Design review of an antibody Fv against an Arthrobacter excisionase

The starting design is an antibody Fv, modelled with its VH and VL loops set against a helical stretch of the excisionase from Arthrobacter sp. H-02-3 and against the strands and loops nearby. The effects on binding described here, like the structures behind them, are computational predictions, and none has been measured.

Target sequence: MVNDLLAPTELGARLGKSQAALAQWRYLGVGPKFIKLGRNIRYRASDVEAWLDRQTMQRTGDTADGAS

Starting design: VH: EVQLQQSGAELVKPGASVKLSCTASGFSIKGSVFHWVKQRPEQGLEWIGRIIVKQGKTKYDPKFQGKATITADTSSNAAYLQLSSLTSEDTAVYFCARIDLDTDYWGQGTLVTVSS VL: DIVLTQSPASLAVSLGQRATISCRASESVTDDGDSFMHWYQQKPGQPPKLLIYRASNLQSGIPTRFSGSGSRTDFTLTINPVEADDVATYYCQQLSLFSVAFGGGTKLEIK

Predicted structure:
């Protein structure tokens, strides 16, 4: 339940990304899906995992279009 | 070198429409958010709207709903602002800008003059 | 929509002194401690130029005599010391995915 939602600081620690980088991803419409709860940004763990799955490569040249 | 080249000055009559262009060089607009900003003579900056190019999604200031239409064309690497039903209140310099949360690139502005 | 109120509308400051410009937002622009308030400088006949992003971060190439501070609804741009090249109009801007607005501007002059 609480572990289903990540704050930007928690996600940044998990991904090795700064808060600035995560904010830029949200602004550009890239990166994991997120939820705005008032003045708070939260990420569902499942959405982060789905996004990571789309980023996963077996070798250089793999694409998000599912060529593998 | 990153540049935004805006189209030339426009002299138009009331009631007409005009379409302004902003062509990017040195980067692809596919990954950009483009903004349009109005500045009347001796006045402040007014945000018109923006387009998230990858998604084709626009947002406008309520003042410009129905007045302004923002589009982008990745094949020509350009963003566009169309203004309809022009009045003297539309006489201004119009800036295009690629604005990220930590960087900005601006065109030089296009003067639109609405006169009889 | 967020309304930004800048004060003062104009400001005259002696060379070498401190200039302070305020921007107040009609609602908080801070999400999870990250403030989406930015400051621009504009000289006549030129497009605006970014000075400070996300409240307090100095843009590359901008002199360290420019600084920004504040959170939630109250933000400040400080120029210390003021130099002749700083004669310009300064704008605050709220910029996020969810909202965009400019302040009314503050003209800085040398007295």
């Amino acid at each position: 339940m609480v572990n289903d939602l990540l704050a930007p600081t928690e996600l940044g620690a998990r991904l090795g990304k700064s808060q600035a980088a995560l904010a830029q991803w949200r602004y550009l419409g890239v990166g994991p899906k997120f939820i705005k709860l008032g003045r708070n940004i939260r990420y569902r763990a499942s959405d982060v995992e789905a996004w990571l799955d789309r980023q996963t490569m077996q070798r250089t040249g793999d694409t998000a279009d599912g060529a593998s | 070198e990153v540049q935004l080249q805006q189209s030339g000055a426009e002299l138009v009559k009331p009631g007409a429409s005009v379409k302004l262009s902003c062509t990017a060089s040195g980067f692809s607009i596919k990954g950009s958010v483009f903004h349009w900003v109005k500045q009347r003579p001796e006045q402040g900056l007014e945000w018109i709207g923006r387009i998230i190019v990858k998604q084709g999604k626009t947002k406008y200031d309520p003042k410009f709903q129905g007045k302004a239409t923002i589009t982008a064309d990745t094949s020509s690497n350009a963003a566009y602002l169309q203004l309809s039903s022009l009045t003297s209140e539309d006489t201004a310099v119009y800036f295009c800008a690629r604005i990220d949360l930590d960087t900005d690139y601006w065109g030089q502005g296009t003067l639109v003059t609405v006169s009889s | 929509d967020i309304v930004l109120t800048q004060s003062p509308a104009s400001l005259a400051v002696s060379l070498g002194q401190r200039a302070t410009i305020s921007c107040r937002a009609s609602e908080s622009v801070t999400d999870d401690g990250d403030s989406f308030m930015h400051w621009y400088q504009q000289k006549p006949g030129q497009p605006p130029k970014l000075l400070i992003y996300r409240a307090s971060n100095l843009q590359s190439g901008i002199p360290t005599r420019f600084s920004g501070s504040g959170s939630r609804t109250d933000f400040t741009l400080t120029i210390n010391p003021v130099e002749a090249d700083d004669v310009a109009t300064y704008y605050c801007q709220q910029l996020s995915l969810f909202s965009v607005a400019f302040g009314g501007g503050t003209k800085l002059e040398i007295k």

Numbering is sequential along each chain. Binder residues are marked VH or VL, and unmarked residues belong to the target.

VH covers much of the helix. VH Val33 rests on Tyr27 and Leu28, VH His35 and the backbone of VH Ile99 hydrogen bond to Tyr27, and VH Leu101 lies along Ala23, Gln24 and Tyr27. VL Leu95 also meets Tyr27, while VL Leu97 and VL Phe98 reach Phe34. The first VL loop faces Lys36, Arg39 and Arg42. Each step is built on, and compared with, the current lead, which at first is this design.

Step 1 is VL Asp31Ser/Asp32Glu. VL Asp31 forms salt bridges with Lys36 and Arg39. VL Asp32 pairs with Arg42, touches Pro8 and Asn40, and hydrogen bonds to the backbones of Arg39 and Ile41. With these changes, the binder is expected to bind less tightly, and the lead stays. The variant has no reliable pose. Serine removes a charge and glutamate moves another farther out, so either could spoil the match to this basic patch.

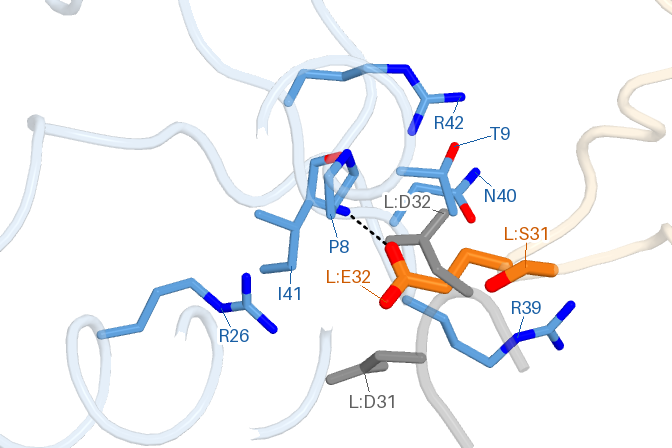
VL Asp31Ser/Asp32Glu near Arg39, Asn40 and Arg42, with old side chains in gray, new ones in orange and target residues in blue. In every panel, a dashed line is a polar contact in that particular model; the description keeps to bonds found in a majority of the models.

Step 2 is VH Gly31Arg with VL Asp31Pro/Asp32Arg. VH Gly31 only grazes Leu28, and the aspartates hold the salt bridges just described. Under these changes, predicted affinity moves downward, so none is kept. Again the placement is uncertain. Losing both acids and adding an arginine beside a positive surface is a plausible cause, though proline may also distort the loop and the VH change cannot be judged separately.

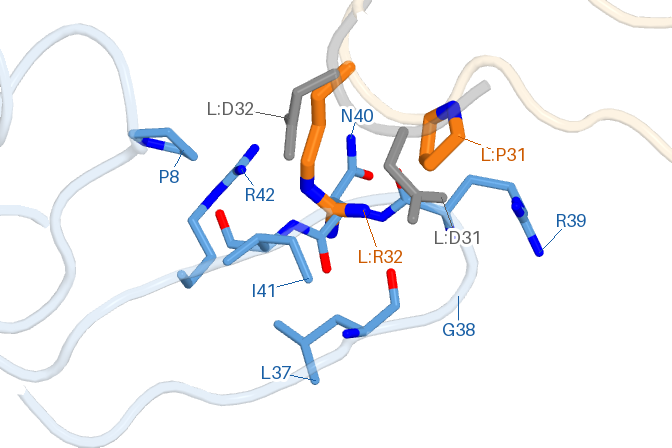
VL Asp31Pro/Asp32Arg, laid onto the earlier design's pose, near Arg39, Asn40 and Arg42.

Step 3 is VL Arg54Lys, at a residue in the second VL loop that lies against Ala20. Applied to this binder, the change is predicted to be detrimental to binding, and arginine stays. No dependable pose emerges. Since lysine keeps the charge, the reach or flat shape of arginine's end group may matter, but that is only an inference.

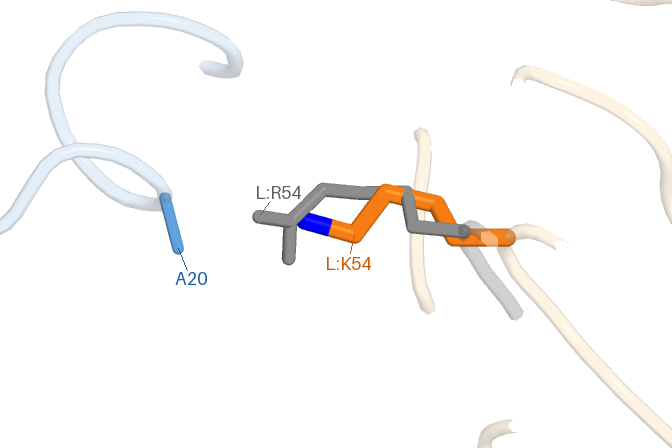
VL Arg54Lys beside Ala20.

Step 4 is VL Val100Ser, in the third VL loop, where the valine has no lasting contact with the target. In the presence of this change, modelled binding appears enhanced, and the variant becomes the current lead. The serine does not engage the target either, but VH Asp100 now touches Tyr27 and VH Asp102 hydrogen bonds to Gln24. The effect is probably indirect, with a smaller side chain perhaps letting the neighboring loops settle differently.

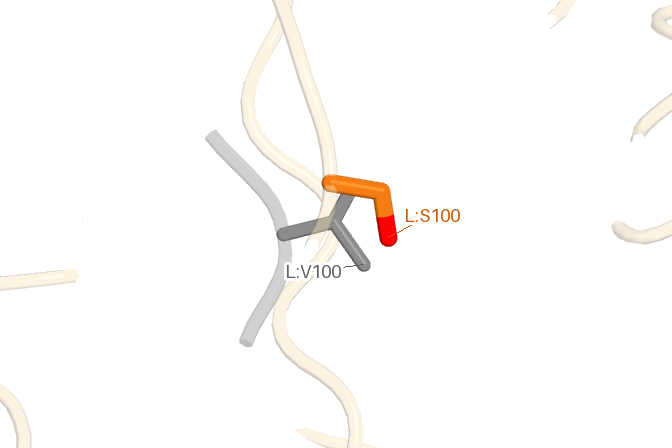
VL Val100Ser, with no target residue close enough to be drawn.

Step 5 is VH Lys54Arg/Asp102Tyr. The lysine brushes Val30 and Gly66, and the aspartate has its hydrogen bond to Gln24. As for this pair, the binder is predicted to end up binding better, and both changes are carried forward. VH Arg54 settles onto Val30. VH Tyr102 lies against Ala20 and Gln24 and hydrogen bonds to the backbones of Ala20 and Ala21, while VL Ser28 gains contact with Arg39. Small alanines leave a helix backbone accessible, which may suit a ring tipped with a hydroxyl, although either change could account for the gain.

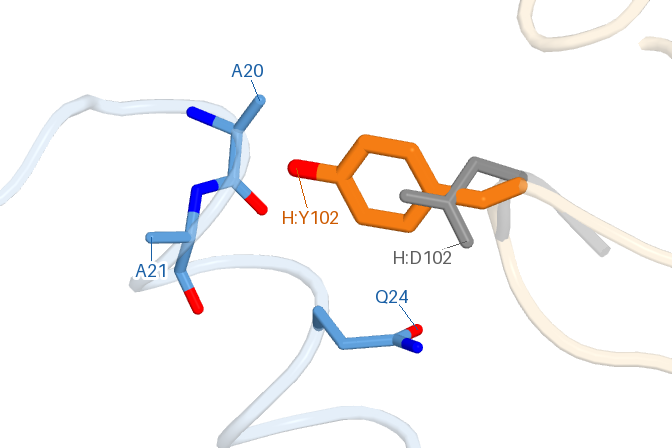
VH Asp102Tyr beside Ala20, Ala21 and Gln24.

Step 6 is VH Tyr102Ile, replacing the ring that spans Ala20, Ala21 and Gln24. The change is worth a look because it is predicted to impair binding, and tyrosine stays. Isoleucine touches only Gln24 and cannot make the side-chain hydrogen bonds. VH Ile99 also loses its backbone bond to Tyr27 and VH Leu101 its packing against Gln24, though VL Thr30 gains a backbone bond to Arg39. Hydrophobic bulk alone seems insufficient here, and tyrosine may help seat the whole loop.

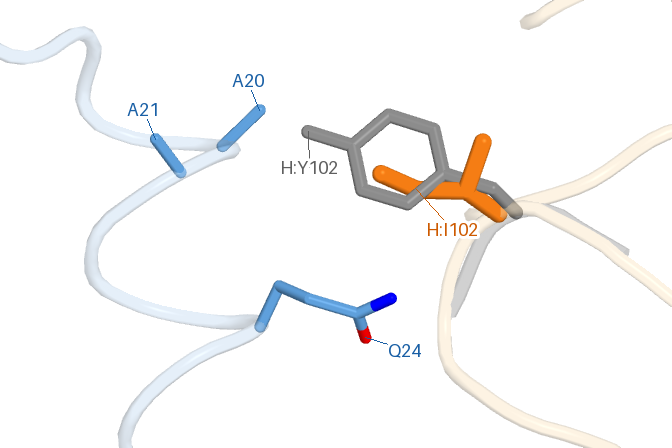
VH Tyr102Ile beside Ala20, Ala21 and Gln24.

Step 7 combines VH Ser28Thr and VL Ala55Phe, neither at a position in regular contact with the target. With these changes, the binder is expected to bind more tightly, and it takes over as the current lead. Both new residues remain off the interface. Elsewhere, VL Asp34 gains a salt bridge with Arg26 and VL Leu97 reaches Tyr27, while VL Ser28 lets go of Arg39 and VH Tyr102 loses its bond to Ala20. The binder appears to shift, but the contacts do not show why or which change is responsible.

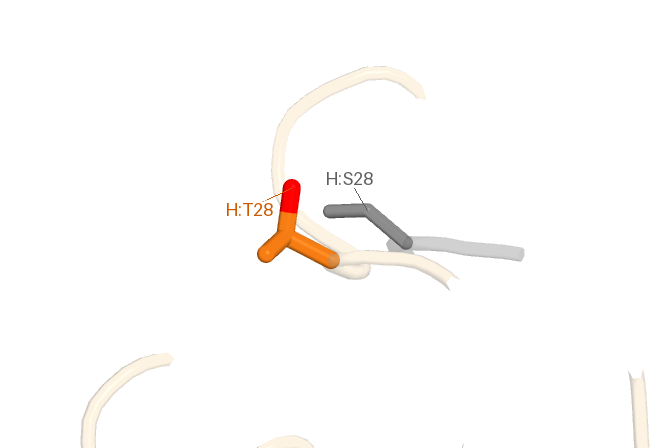
VH Ser28Thr, with no target residue near enough to be shown.

Step 8 combines VH Asp100Phe and VL Ser96Thr. The aspartate hydrogen bonds to Gln24 and lies against it and Tyr27, while the serine skims Tyr27. Under this pair, computed affinity moves sharply downward, and the lead is unchanged. The complex has no trustworthy pose. Phenylalanine gives up a polar contact and may crowd the helix, but threonine's extra methyl near Tyr27 could also contribute.

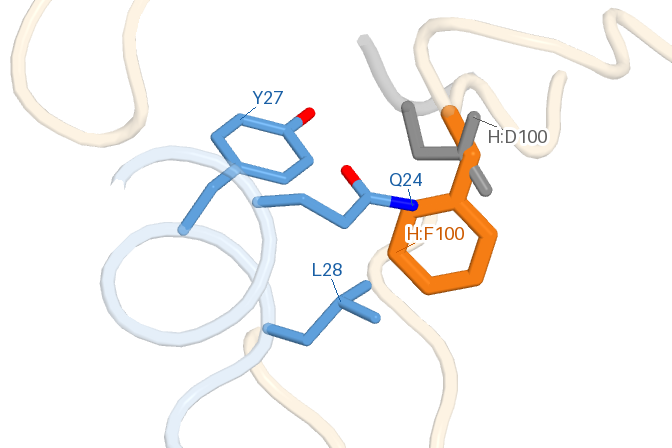
VH Asp100Phe, laid onto the earlier design's pose, near Gln24, Tyr27 and Leu28.

Step 9 is VL Asp34Arg, at the residue now paired with Arg26. Applied to the current lead, it is predicted to be strongly detrimental to binding, and aspartate stays. The arginine lies against Arg39 and hydrogen bonds to its backbone, but it also brings positive charge close to Lys36. New hydrogen bonds from VH Tyr102 to Ala20 and from the VL Gly33 backbone to Arg26 do not compensate. As a lone change, this is good evidence that trading a salt bridge for repulsion outweighs added contacts here.

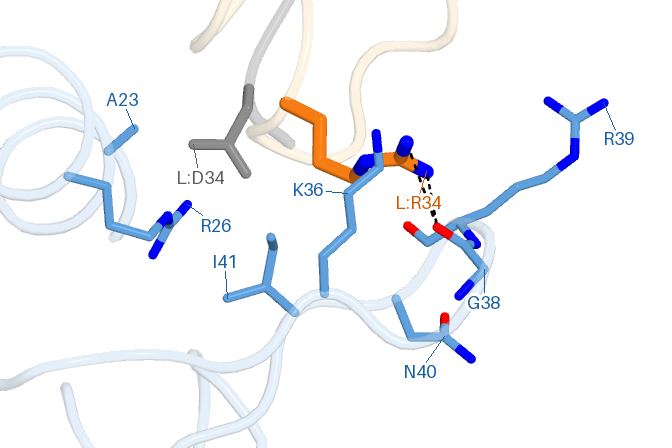
VL Asp34Arg among Arg26, Lys36 and Arg39.

Step 10 is VH Val33Leu/Tyr102Ile with VL Asp34Thr. The valine rests on Tyr27 and Leu28, the tyrosine touches Gln24 and bonds to the Ala21 backbone, and the aspartate pairs with Arg26. In the presence of these changes, predicted binding appears greatly diminished, and all are dropped. The pose is unresolved. VH Tyr102Ile was already unfavorable alone, and threonine cannot form the salt bridge, so little can be concluded about the leucine.

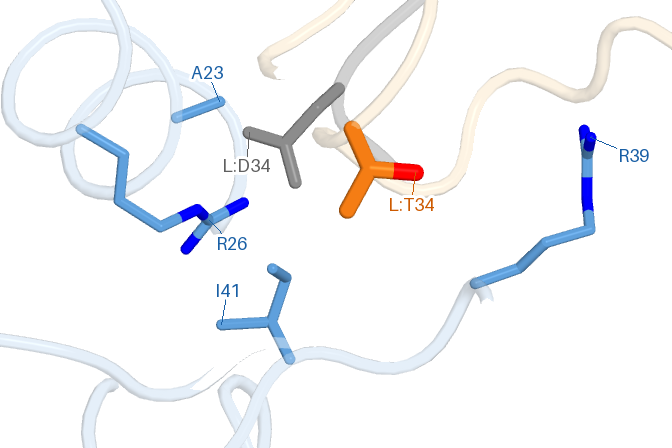
VL Asp34Thr near Ala23, Arg26, Arg39 and Ile41.

Step 11 is VH Leu101Glu. The leucine fits against Ala23, Gln24 and Tyr27, and its backbone hydrogen bonds to Gln24. As for this change, the binder ends up binding much worse in the prediction, and leucine stays. The variant cannot be placed with confidence. Glutamate would probably lose nonpolar packing and bury a charge without a partner, suggesting that acids suit only certain parts of this basic site.

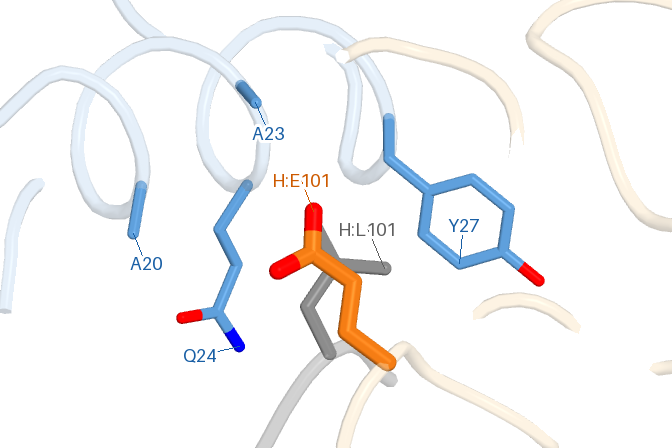
VH Leu101Glu beside Ala23, Gln24 and Tyr27.

Step 12 is VH Gly31Glu/Ile99Leu. The glycine is at the fringe of Leu28, and the isoleucine bonds to Tyr27 through its backbone. This pair is worth noting because it impairs modelled binding, and it is not kept. The leucine preserves the backbone bond, and the glutamate lightly contacts Leu28 and Val30. These contacts do not explain the loss, though a charge near hydrophobic residues or an altered loop shape might.

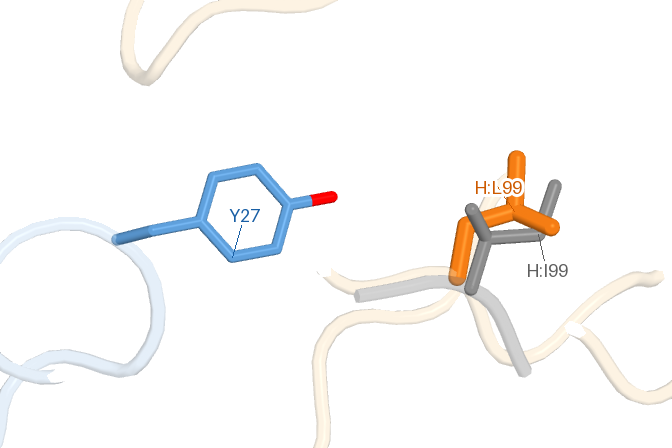
VH Ile99Leu beside Tyr27.

Step 13 is VH Ile52Thr with VL Gly33Ser/Phe98Tyr. The isoleucine grazes Tyr27 and Leu28, the glycine grazes Ala23 and Arg26, and the phenylalanine leans on Lys36. With these changes, the binder is expected to bind more tightly, and all three enter the current lead. VH Thr52 adds a light contact with Gly29, VL Ser33 adds similar ones with Arg39 and Ile41, and VL Tyr98 sits more loosely against Lys36. VL Asp34 gains a salt bridge with Lys36, a possible source of the improvement that cannot be assigned to any one change.

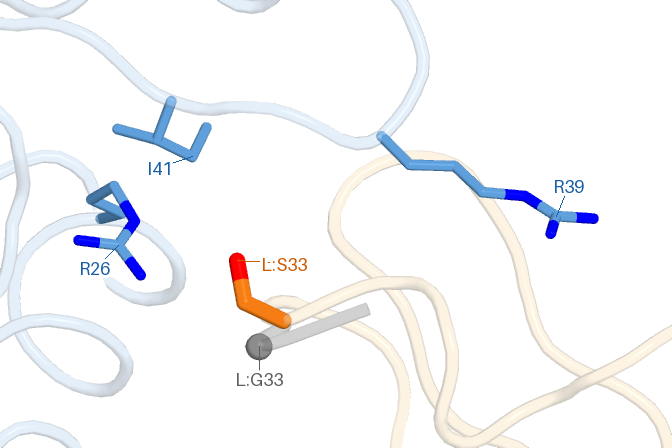
VL Gly33Ser near Arg26, Arg39 and Ile41.

Step 14 is VL Ser35Asn/Phe36Tyr. The serine makes no persistent target contact, and the phenylalanine sits against Ala23. Under these changes, predicted affinity moves downward, and the lead stays. The asparagine remains clear of the target, and the tyrosine only skims Ala23. VL Asp34 loses its bridge to Lys36, VL Asp31 its packing against Arg39, and VH Tyr102 its bond to Ala21. The added hydroxyl may fit poorly beside alanine's methyl group, or the asparagine may reshape the loop.

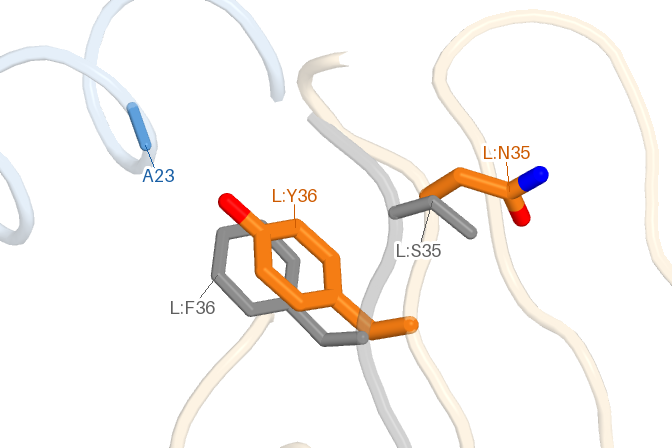
VL Ser35Asn/Phe36Tyr near Ala23.

Step 15 is VL Phe36Tyr/Ser96Asp, changing the ring on Ala23 and the serine at the edge of Tyr27. Applied to this binder, the pair is predicted to be strongly detrimental, and it is not kept. Both new residues make only glancing contacts. VL Ser33 gains contacts with Lys36 and Arg39, but VL Asp32 loses a salt bridge to Lys36, and the VL Asp31 and VH Tyr102 losses of step 14 recur. That repetition casts suspicion on the shared tyrosine, while the larger drop may reflect a charge placed beside Tyr27.

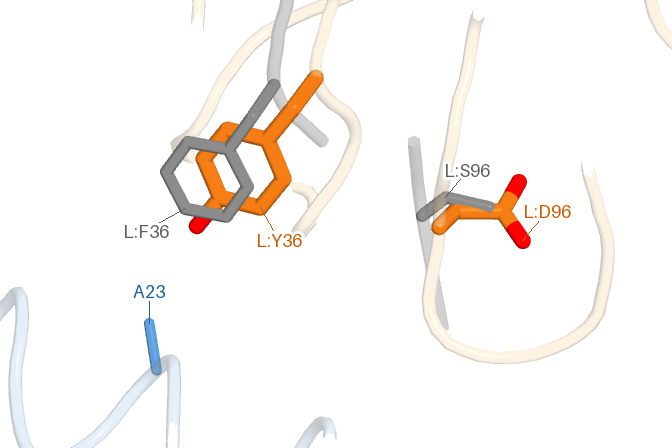
VL Phe36Tyr/Ser96Asp near Ala23.

The best design overall comes from step 13 and carries VH Ser28Thr/Ile52Thr/Lys54Arg/Asp102Tyr and VL Gly33Ser/Ala55Phe/Phe98Tyr/Val100Ser. It is predicted to bind far better than the starting design, with moderate confidence in the modelled interface.

Final design: VH: EVQLQQSGAELVKPGASVKLSCTASGFTIKGSVFHWVKQRPEQGLEWIGRITVRQGKTKYDPKFQGKATITADTSSNAAYLQLSSLTSEDTAVYFCARIDLYTDYWGQGTLVTVSS VL: DIVLTQSPASLAVSLGQRATISCRASESVTDDSDSFMHWYQQKPGQPPKLLIYRFSNLQSGIPTRFSGSGSRTDFTLTINPVEADDVATYYCQQLSLYSSAFGGGTKLEIK

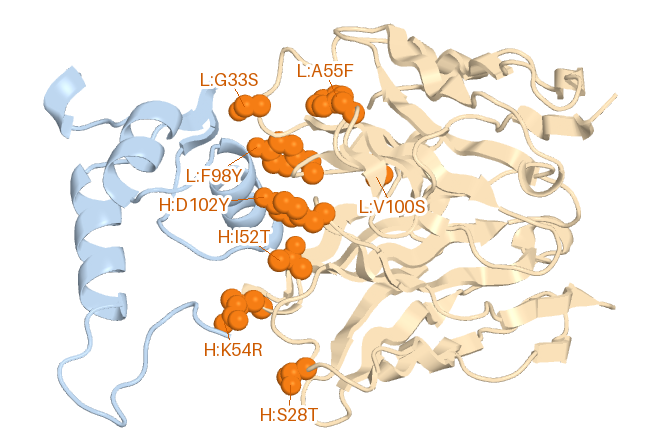
The whole final complex, with the target in pale blue, the binder in pale orange and side chains that differ from the start as orange spheres.

On the target helix, the predictions favor close, largely nonpolar packing around Tyr27, supplied by VH Val33 and Leu101 and VL Leu95 and Leu97, with hydrogen bonds from VH His35 and the VH Ile99 backbone. They favor aspartate at VH 100 beside Gln24, tyrosine at VH 102 to reach the helix backbone, phenylalanine at VL 36 over Ala23, and arginine over lysine at VL 54. The basic patch of Arg26, Lys36 and Arg39 is best met by acids, here VL Glu27, Asp31, Asp32 and Asp34. The single changes give the firmest warnings: avoid positive charge at VL 34, an acid at VH 101 and isoleucine at VH 102. Combined changes also argue, less directly, against removing the VL loop's acids or adding bulk at VH 100 or VL 96. Positions outside the interface, such as VL 100, merit attention too, since they can improve predicted binding without touching the target.